# A minibinder for a bacterial Rieske domain-containing protein

Target sequence: MSDVERKIKKIKVAHVEDVQENQAIGIEVEGISFLIVKKDGKIYVFEDRCSHQEMPISENYDLEGGKLICMWHGAEFELETGKNLSMPAPAPIKKFETEINNGEIFVIIE

Starting binder: SAKRKIIERLKEAYLDADINMSELMNDPEIKRALKELGIKNFEDMKPVAEEAYEELMEEIKGDPEKREFARLVFEQRLRFFERFFRQEAEKANQ

Predicted structure:
């Protein structure tokens, strides 16, 4: 079987029970810093790096409505997409596609 | 004075989006000034933040681009303060 045609890699980053509702955690897996958010029963995974000055969001954040807020400088991002909504963020944060299998959270890397 | 100190730091923060607001609010000099003024929550903070904004806007009344920038930053800073004080209250209850 050839993986060249797929060009897809899945990385297990956590179990759904590792993150509580309305909370986020940071975890480094295979050299990538992931931010895992649970909100309204839904899992979102981003790179744990604010687009403003690359501060680790997992260490100082807020979740409000449909927003993820980096509380270092107050940058606001849309939770569904990672899109930057306010200054000082100059760009979106990277969002990963996810799959959940038997409570295990996998991110899809291309 | 404590109030003047807070107002001057906020005016700087409305003109510079790169100011680390978490570090500003946790600066020992700022924390001491907030305590002296009895500022314990967002309801207490909001009038002081607004006073600093109005003072700044008067100082830059001849500069429309700077005024628009300051307005956008001020609105974001108000949301930051509301979140910051809510989180401080939650920590106190843990």
């Amino acid at each position: 079987m050839s993986d060249v045609e797929r060009k897809i890699k899945k990385i297990k980053v956590a179990h759904v029970e590792d993150v509580q509702e309305n909370q986020a955690i940071g975890i480094e897996v295979e050299g990538i810093s992931f931010l895992i958010v649970k909100k309204d029963g839904k899992i979102y995974v981003f790179e744990d790096r604010c687009s403003h000055q690359e501060m680790p969001i997992s260490e100082n954040y807020d979740l409000e409505g449909g927003k993820l807020i980096c509380m270092w400088h107050g940058a606001e991002f849309e939770l569904e997409t990672g899109k930057n909504l306010s200054m000082p963020a100059p760009a979106p944060i990277k969002k990963f596609e996810t799959e959940i299998n038997n409570g295990e959270i996998f991110v899809i890397i291309e | 004075s404590a109030k003047r100190k807070i107002i001057e730091r906020l005016k700087e923060a409305y003109l510079d989006a790169d100011i680390n607001m978490s570090e500003l609010m946790n600066d020992p000099e700022i924390k001491r000034a907030l305590k002296e003024l009895g500022i314990k929550n967002f309801e207490d903070m909001k009038p002081v933040a607004e006073e600093a904004y109005e003072e700044l806007m008067e100082e830059i009344k001849g500069d429309p681009e700077k005024r628009e920038f300051a307005r956008l930053v001020f609105e974001q800073r108000l949301r930051f303060f509301e979140r910051f004080f809510r989180q401080e209250a939650e920590k106190a209850n843990q």

All structures and outcomes here are computed predictions, and none has been confirmed by experiment.

## Helix 5 and the loop before helix 2

Step 1. What does R86Y do in the binder's helix 5?

Prediction: It ranks far lower than the starting design. R86 forms a salt bridge with target D62, whereas the uncharged tyrosine finds no steady partner. Binder Q76 also loses its hydrogen bond to the target's M87 backbone, so the cost may extend beyond the missing charge pair.

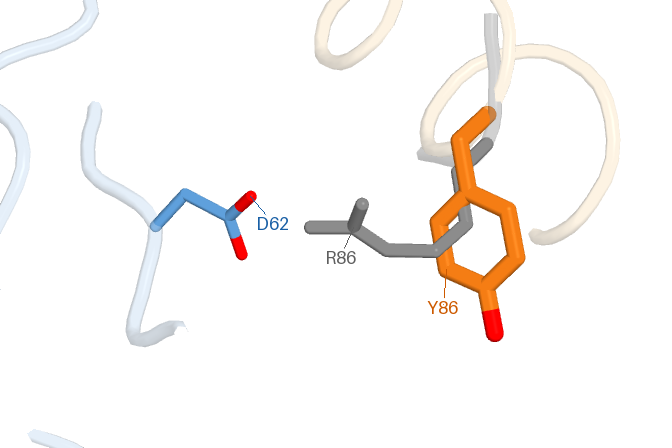
R86Y beside target D62, with the old side chain gray, the new one orange and target residues blue. Each close-up shows one of several predicted models, with close polar atoms joined by dashes; the description keeps to bonds found in a majority of the models.

Step 2. How does N20Q fare in the binder's loop?

Prediction: The variant ranks lower than the start. Asparagine rests against target H73, and the longer glutamine reaches target W72 as well. The contacts do not explain the drop.

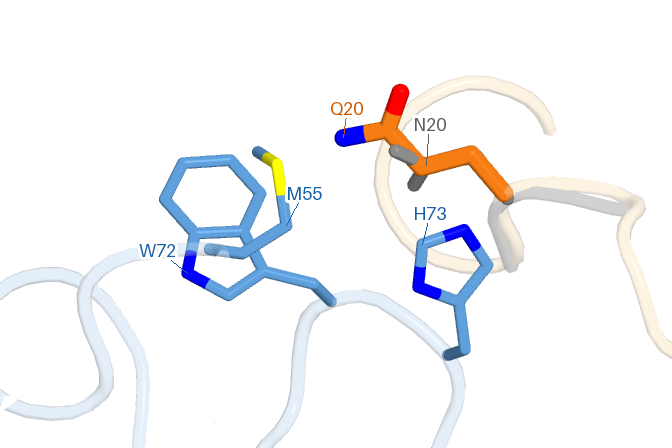
N20Q with target M55, W72 and H73.

Step 3. What follows from R79L in helix 5?

Prediction: The design ranks lower. Leucine removes a like-charge pairing with target K67, but only grazes target E76, with which arginine forms a salt bridge. Binder Q76 also loses its hold on target H73 and G74. These losses probably outweigh any relief from repulsion.

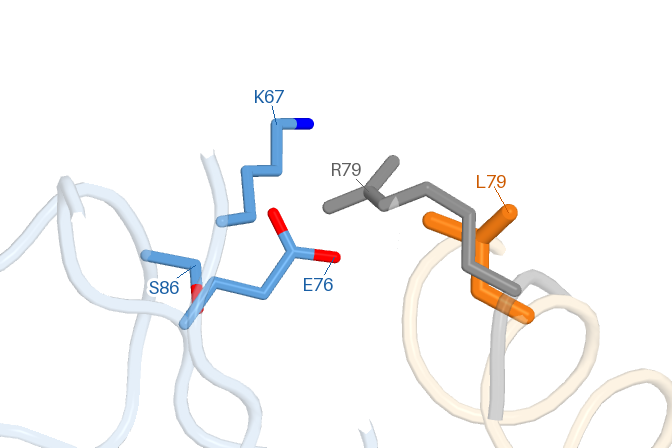
R79L with target K67, E76 and S86.

Step 4. How does F84W, further along helix 5, compare?

Prediction: It ranks higher and becomes the best design so far. Either ring only brushes target M71, but binder S22 gains a hydrogen bond to that residue's backbone. The larger ring may act indirectly, by adjusting how the binder sits.

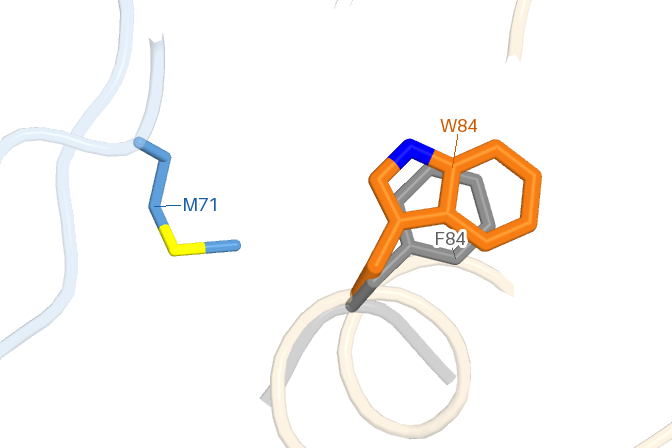
F84W beside target M71.

Step 5. With W84 in place, what does N20G do to the loop?

Prediction: The rank is about the same, and the mutation is set aside. Lacking a side chain, glycine only skims target W72 and H73, and binder S22 stops leaning on W72. Asparagine's contact with H73 appears dispensable.

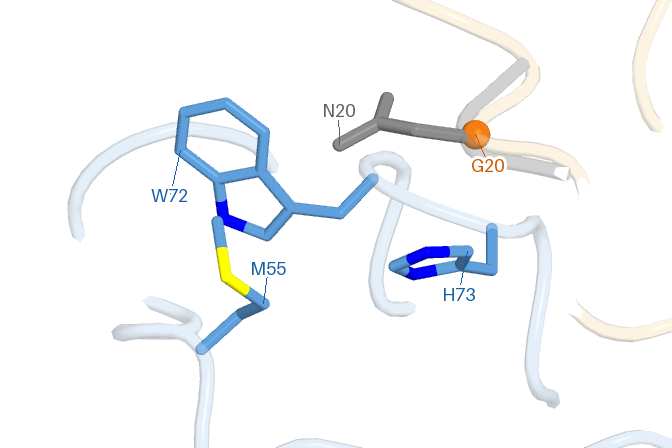
N20G with target M55, W72 and H73.

## Around target M87, and the binder's helix 1

Step 6. What comes of V73Y in helix 5?

Prediction: It ranks level with the best design so far and is not kept. Tyrosine retains valine's contact with target M87 and extends to P88. Binder D18 gains a hydrogen bond to target Q53, and binder N20 meets target W72. Added contacts evidently need not raise the rank.

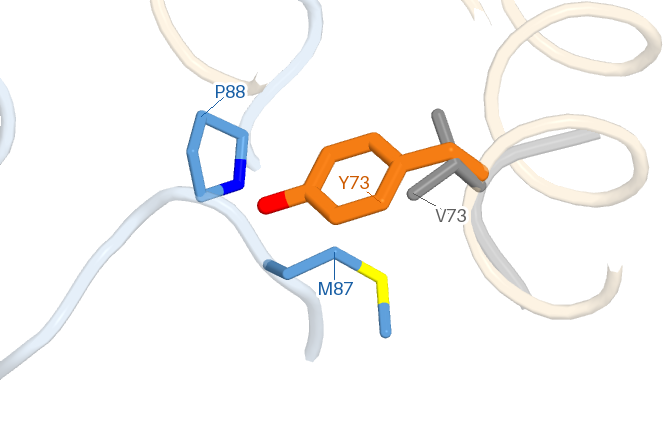
V73Y with target M87 and P88.

Step 7. How does Y14F fare in helix 1?

Prediction: The rank hardly moves, so Y14 stays for now. Neither ring has a steady target contact, which may be why the hydroxyl matters little. Binder W84 settles against target M71 without evident benefit.

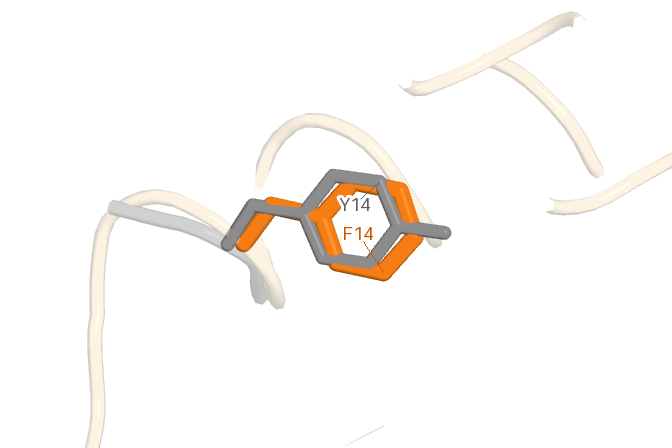
Y14F, with no target residue close enough to draw.

Step 8. What does D18E/I19M/V73I/Q76F do across the loop and helix 5?

Prediction: Together these mutations rank lower. Binder Q76 hydrogen-bonds to the backbone of target H73, G74 and M87; phenylalanine lies against target S86 and M87 but cannot supply those bonds. Binder E18 touches target H52 without aspartate's hydrogen bond, I73 loses valine's contact with target M87, and position 19 remains marginal. The lost polar contacts are a plausible cause, though no mutation is isolated.

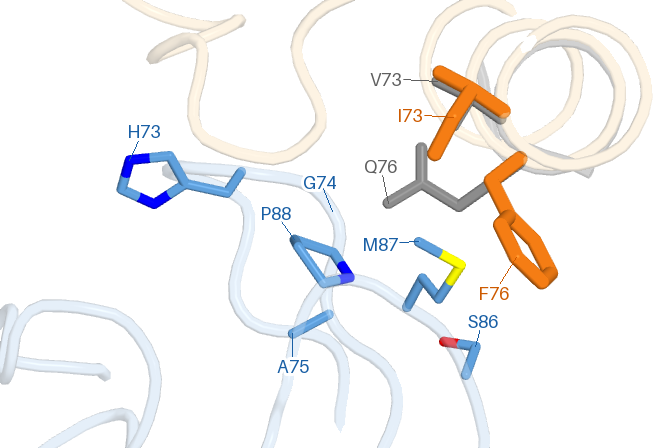
Q76F and V73I with target H73, G74, S86 and M87.

## The target's backbone from M71 to G74, and nearby H52

Step 9. What is the effect of Y14F/N20G/F69E/F80Y?

Prediction: This combination ranks higher, and all of it is carried forward. In helix 5, F80 rests on target M71; tyrosine keeps that contact, adds a hydrogen bond to the M71 backbone and lies against target H73 and G74. F69E, in the same helix, gives up contact with target M87. Y14F and N20G each change little alone, so the tyrosine's pairing of ring and hydroxyl is an attractive explanation, but it cannot be separated from F69E or a joint effect.

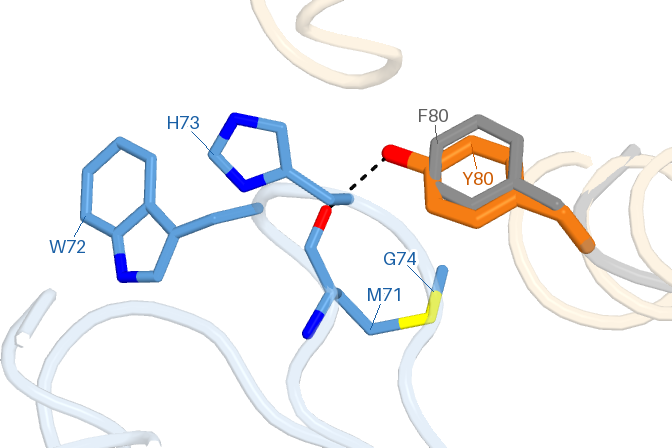
F80Y with target M71, W72, H73 and G74.

Step 10. How does the binder respond to Q76E?

Prediction: It ranks lower than the best design so far. Glutamate has nearly glutamine's shape but no hydrogen-bond donor in its side chain, and the bonds to the target's H73, G74 and M87 backbone disappear. Its negative charge also sits near the target's own E76, probably adding repulsion.

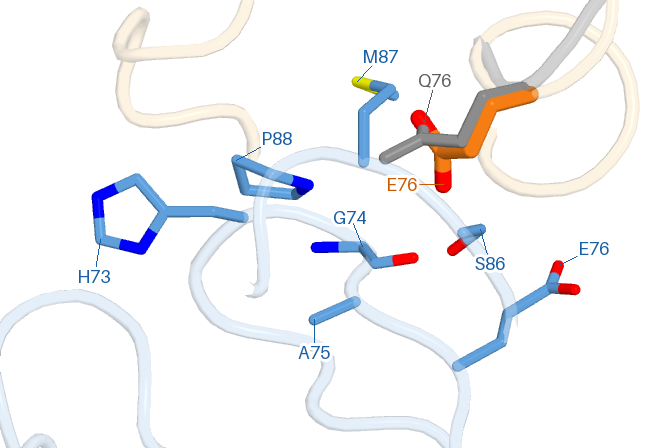
Binder Q76E with target H73, G74, E76 and M87.

Step 11. What happens with D18T in the loop?

Prediction: A lower rank results. Aspartate hydrogen-bonds to target H52, while threonine makes only glancing contact with target H52, Q53 and H73. The carboxylate's reach and geometry seem to suit this histidine better.

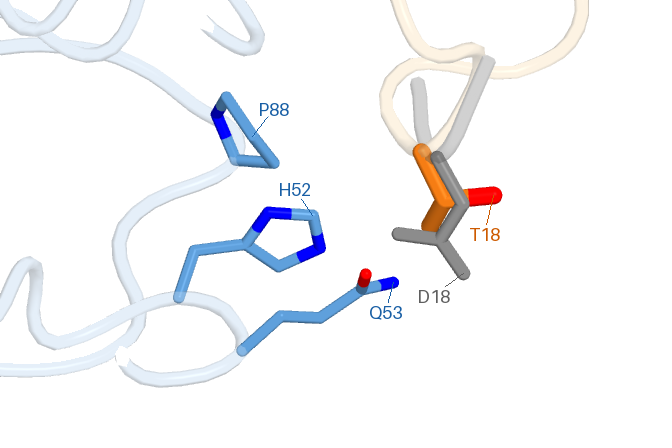
D18T with target H52, Q53 and P88.

Step 12. Where does R4S/Q76N/Y80F/Q87R rank?

Prediction: It ranks lower. Of glutamine's bonds to the target backbone, the shorter N76 keeps only that to G74. Binder F80 loses the hydrogen bond to target M71 and the contacts with H73 and G74. Binder R87 trades a hydrogen bond to target D62 for one to N60, and position 4, in helix 1, has no steady contact either way. Poorer backbone bonding may be responsible, but the effects are entangled.

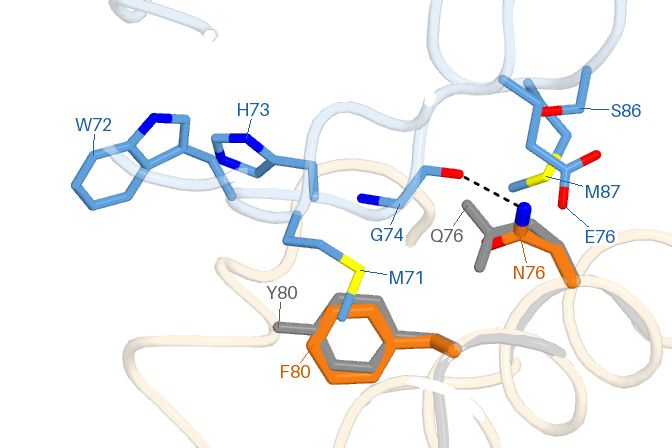
Q76N and Y80F with target M71, H73, G74 and M87.

## Helix 5 and the target's acidic strands

Step 13. What does I19M/L72V/R83Y/R86H do?

Prediction: The variant ranks far lower and cannot be placed reliably on the target, so its contacts are unknown. In the best design so far, R83 forms salt bridges with target E64 and E76, and R86 with target D62, while binder I19 and L72 are peripheral. Removing these arginines from an acidic surface is the likeliest cause, though not an isolated one.

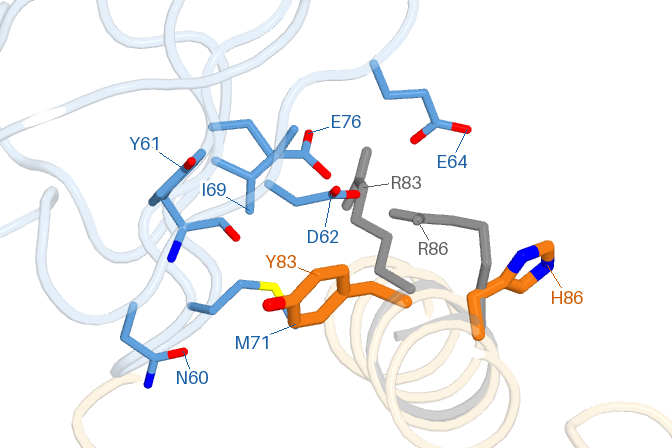
R83Y and R86H laid onto the earlier design's pose, with target D62, E64, I69, M71 and E76.

Step 14. How does F81Y fare in helix 5?

Prediction: It ranks higher and is kept. Neither residue has a steady target contact, so the effect is presumably indirect. Binder D18 gains a hydrogen bond to target Q53, Y80 bonds to the target's W72 backbone, and Q87 meets target M71. Meanwhile, binder M21 and S22 in helix 2 lose hydrogen bonds to target W72 and N60, respectively.

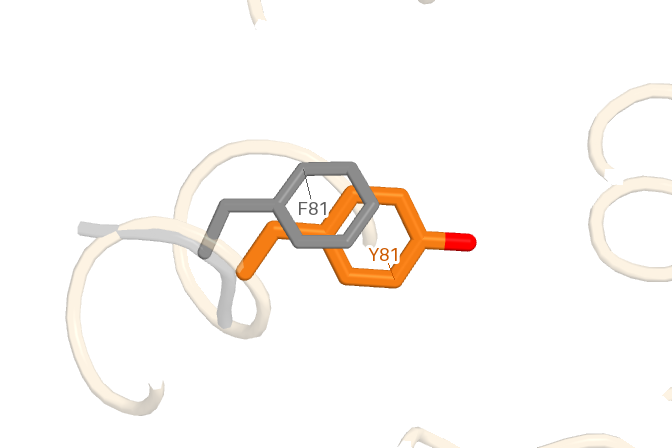
F81Y, with no target residue close enough to draw.

Step 15. What follows from I19P/E23D/Q76V/R86E?

Prediction: The design ranks far lower and sits differently on the target. Binder V76 touches target M71 and H73 without glutamine's backbone bonds, and E86 loses the salt bridge to target D62. In the loop, P19 lies against target N60 and W72, while D23 in helix 2 has no steady partner. The losses at binder positions 76 and 86 echo earlier steps, although the changed pose makes individual effects hard to assign.

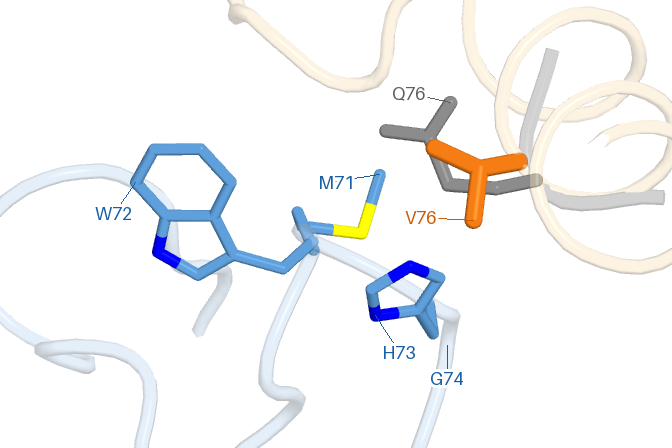
Q76V with target M71, W72, H73 and G74, the old binder laid onto the new pose.

Step 16. What does R77T/Y80L/R83H/W84D do to helix 5?

Prediction: It ranks far lower, with no dependable placement from which to read new contacts. The mutations replace R77, which bonds to the target's H73 backbone, along with the hydrogen-bonding ring of Y80 and the salt-bridging R83. W84D also adds an acid to a helix facing acidic target residues. Any of these could contribute.

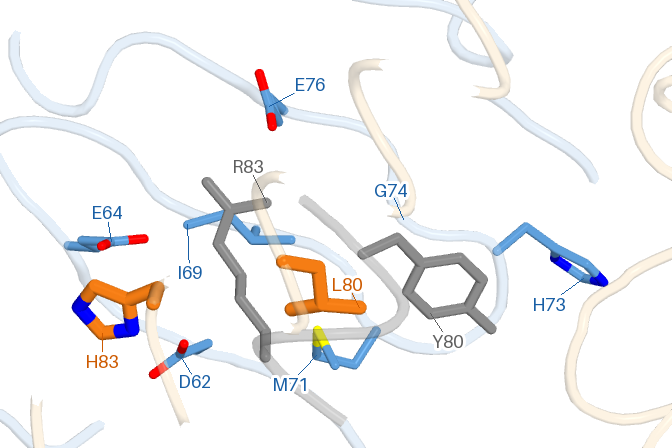
R83H and Y80L laid onto the earlier design's pose, with target D62, E64, M71, H73 and E76.

## The whole interface

The best design overall comes from step 14. It carries Y14F/N20G/F69E/F80Y/F81Y/F84W and ranks far higher than the start, with a confidently predicted interface.

Final binder: SAKRKIIERLKEAFLDADIGMSELMNDPEIKRALKELGIKNFEDMKPVAEEAYEELMEEIKGDPEKREEARLVFEQRLRYYERWFRQEAEKANQ

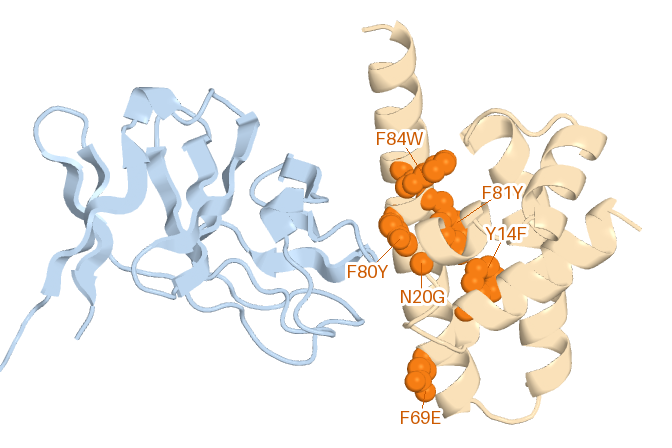
The final complex, with the target pale blue, the binder pale orange and side chains that differ from the start as orange spheres.

The predictions favor a binder whose helix 5 matches the target's acids with arginines: R79 with target E76, R83 with target E64 and E76, and R86 with target D62. The same helix supplies hydrogen bonds to exposed target backbone, through glutamine at 76 (to G74 and M87), arginine at 77 (to H73) and tyrosine at 80 (to M71 and W72). In the binder's loop, aspartate at 18 suits target H52 and Q53. Binder Y81 and W84 are also favored, despite little direct contact.

Binder positions 14 and 73 tolerate some change, and position 20 accepts glycine more readily than glutamine. The predictions disfavor removing the helix's interface arginines, replacing D18 with threonine, or making Q76 acidic. Combinations that shorten Q76 or make it hydrophobic also rank lower. Against this target, matched charges and well-placed hydrogen bonds appear to matter more than extra surface contact.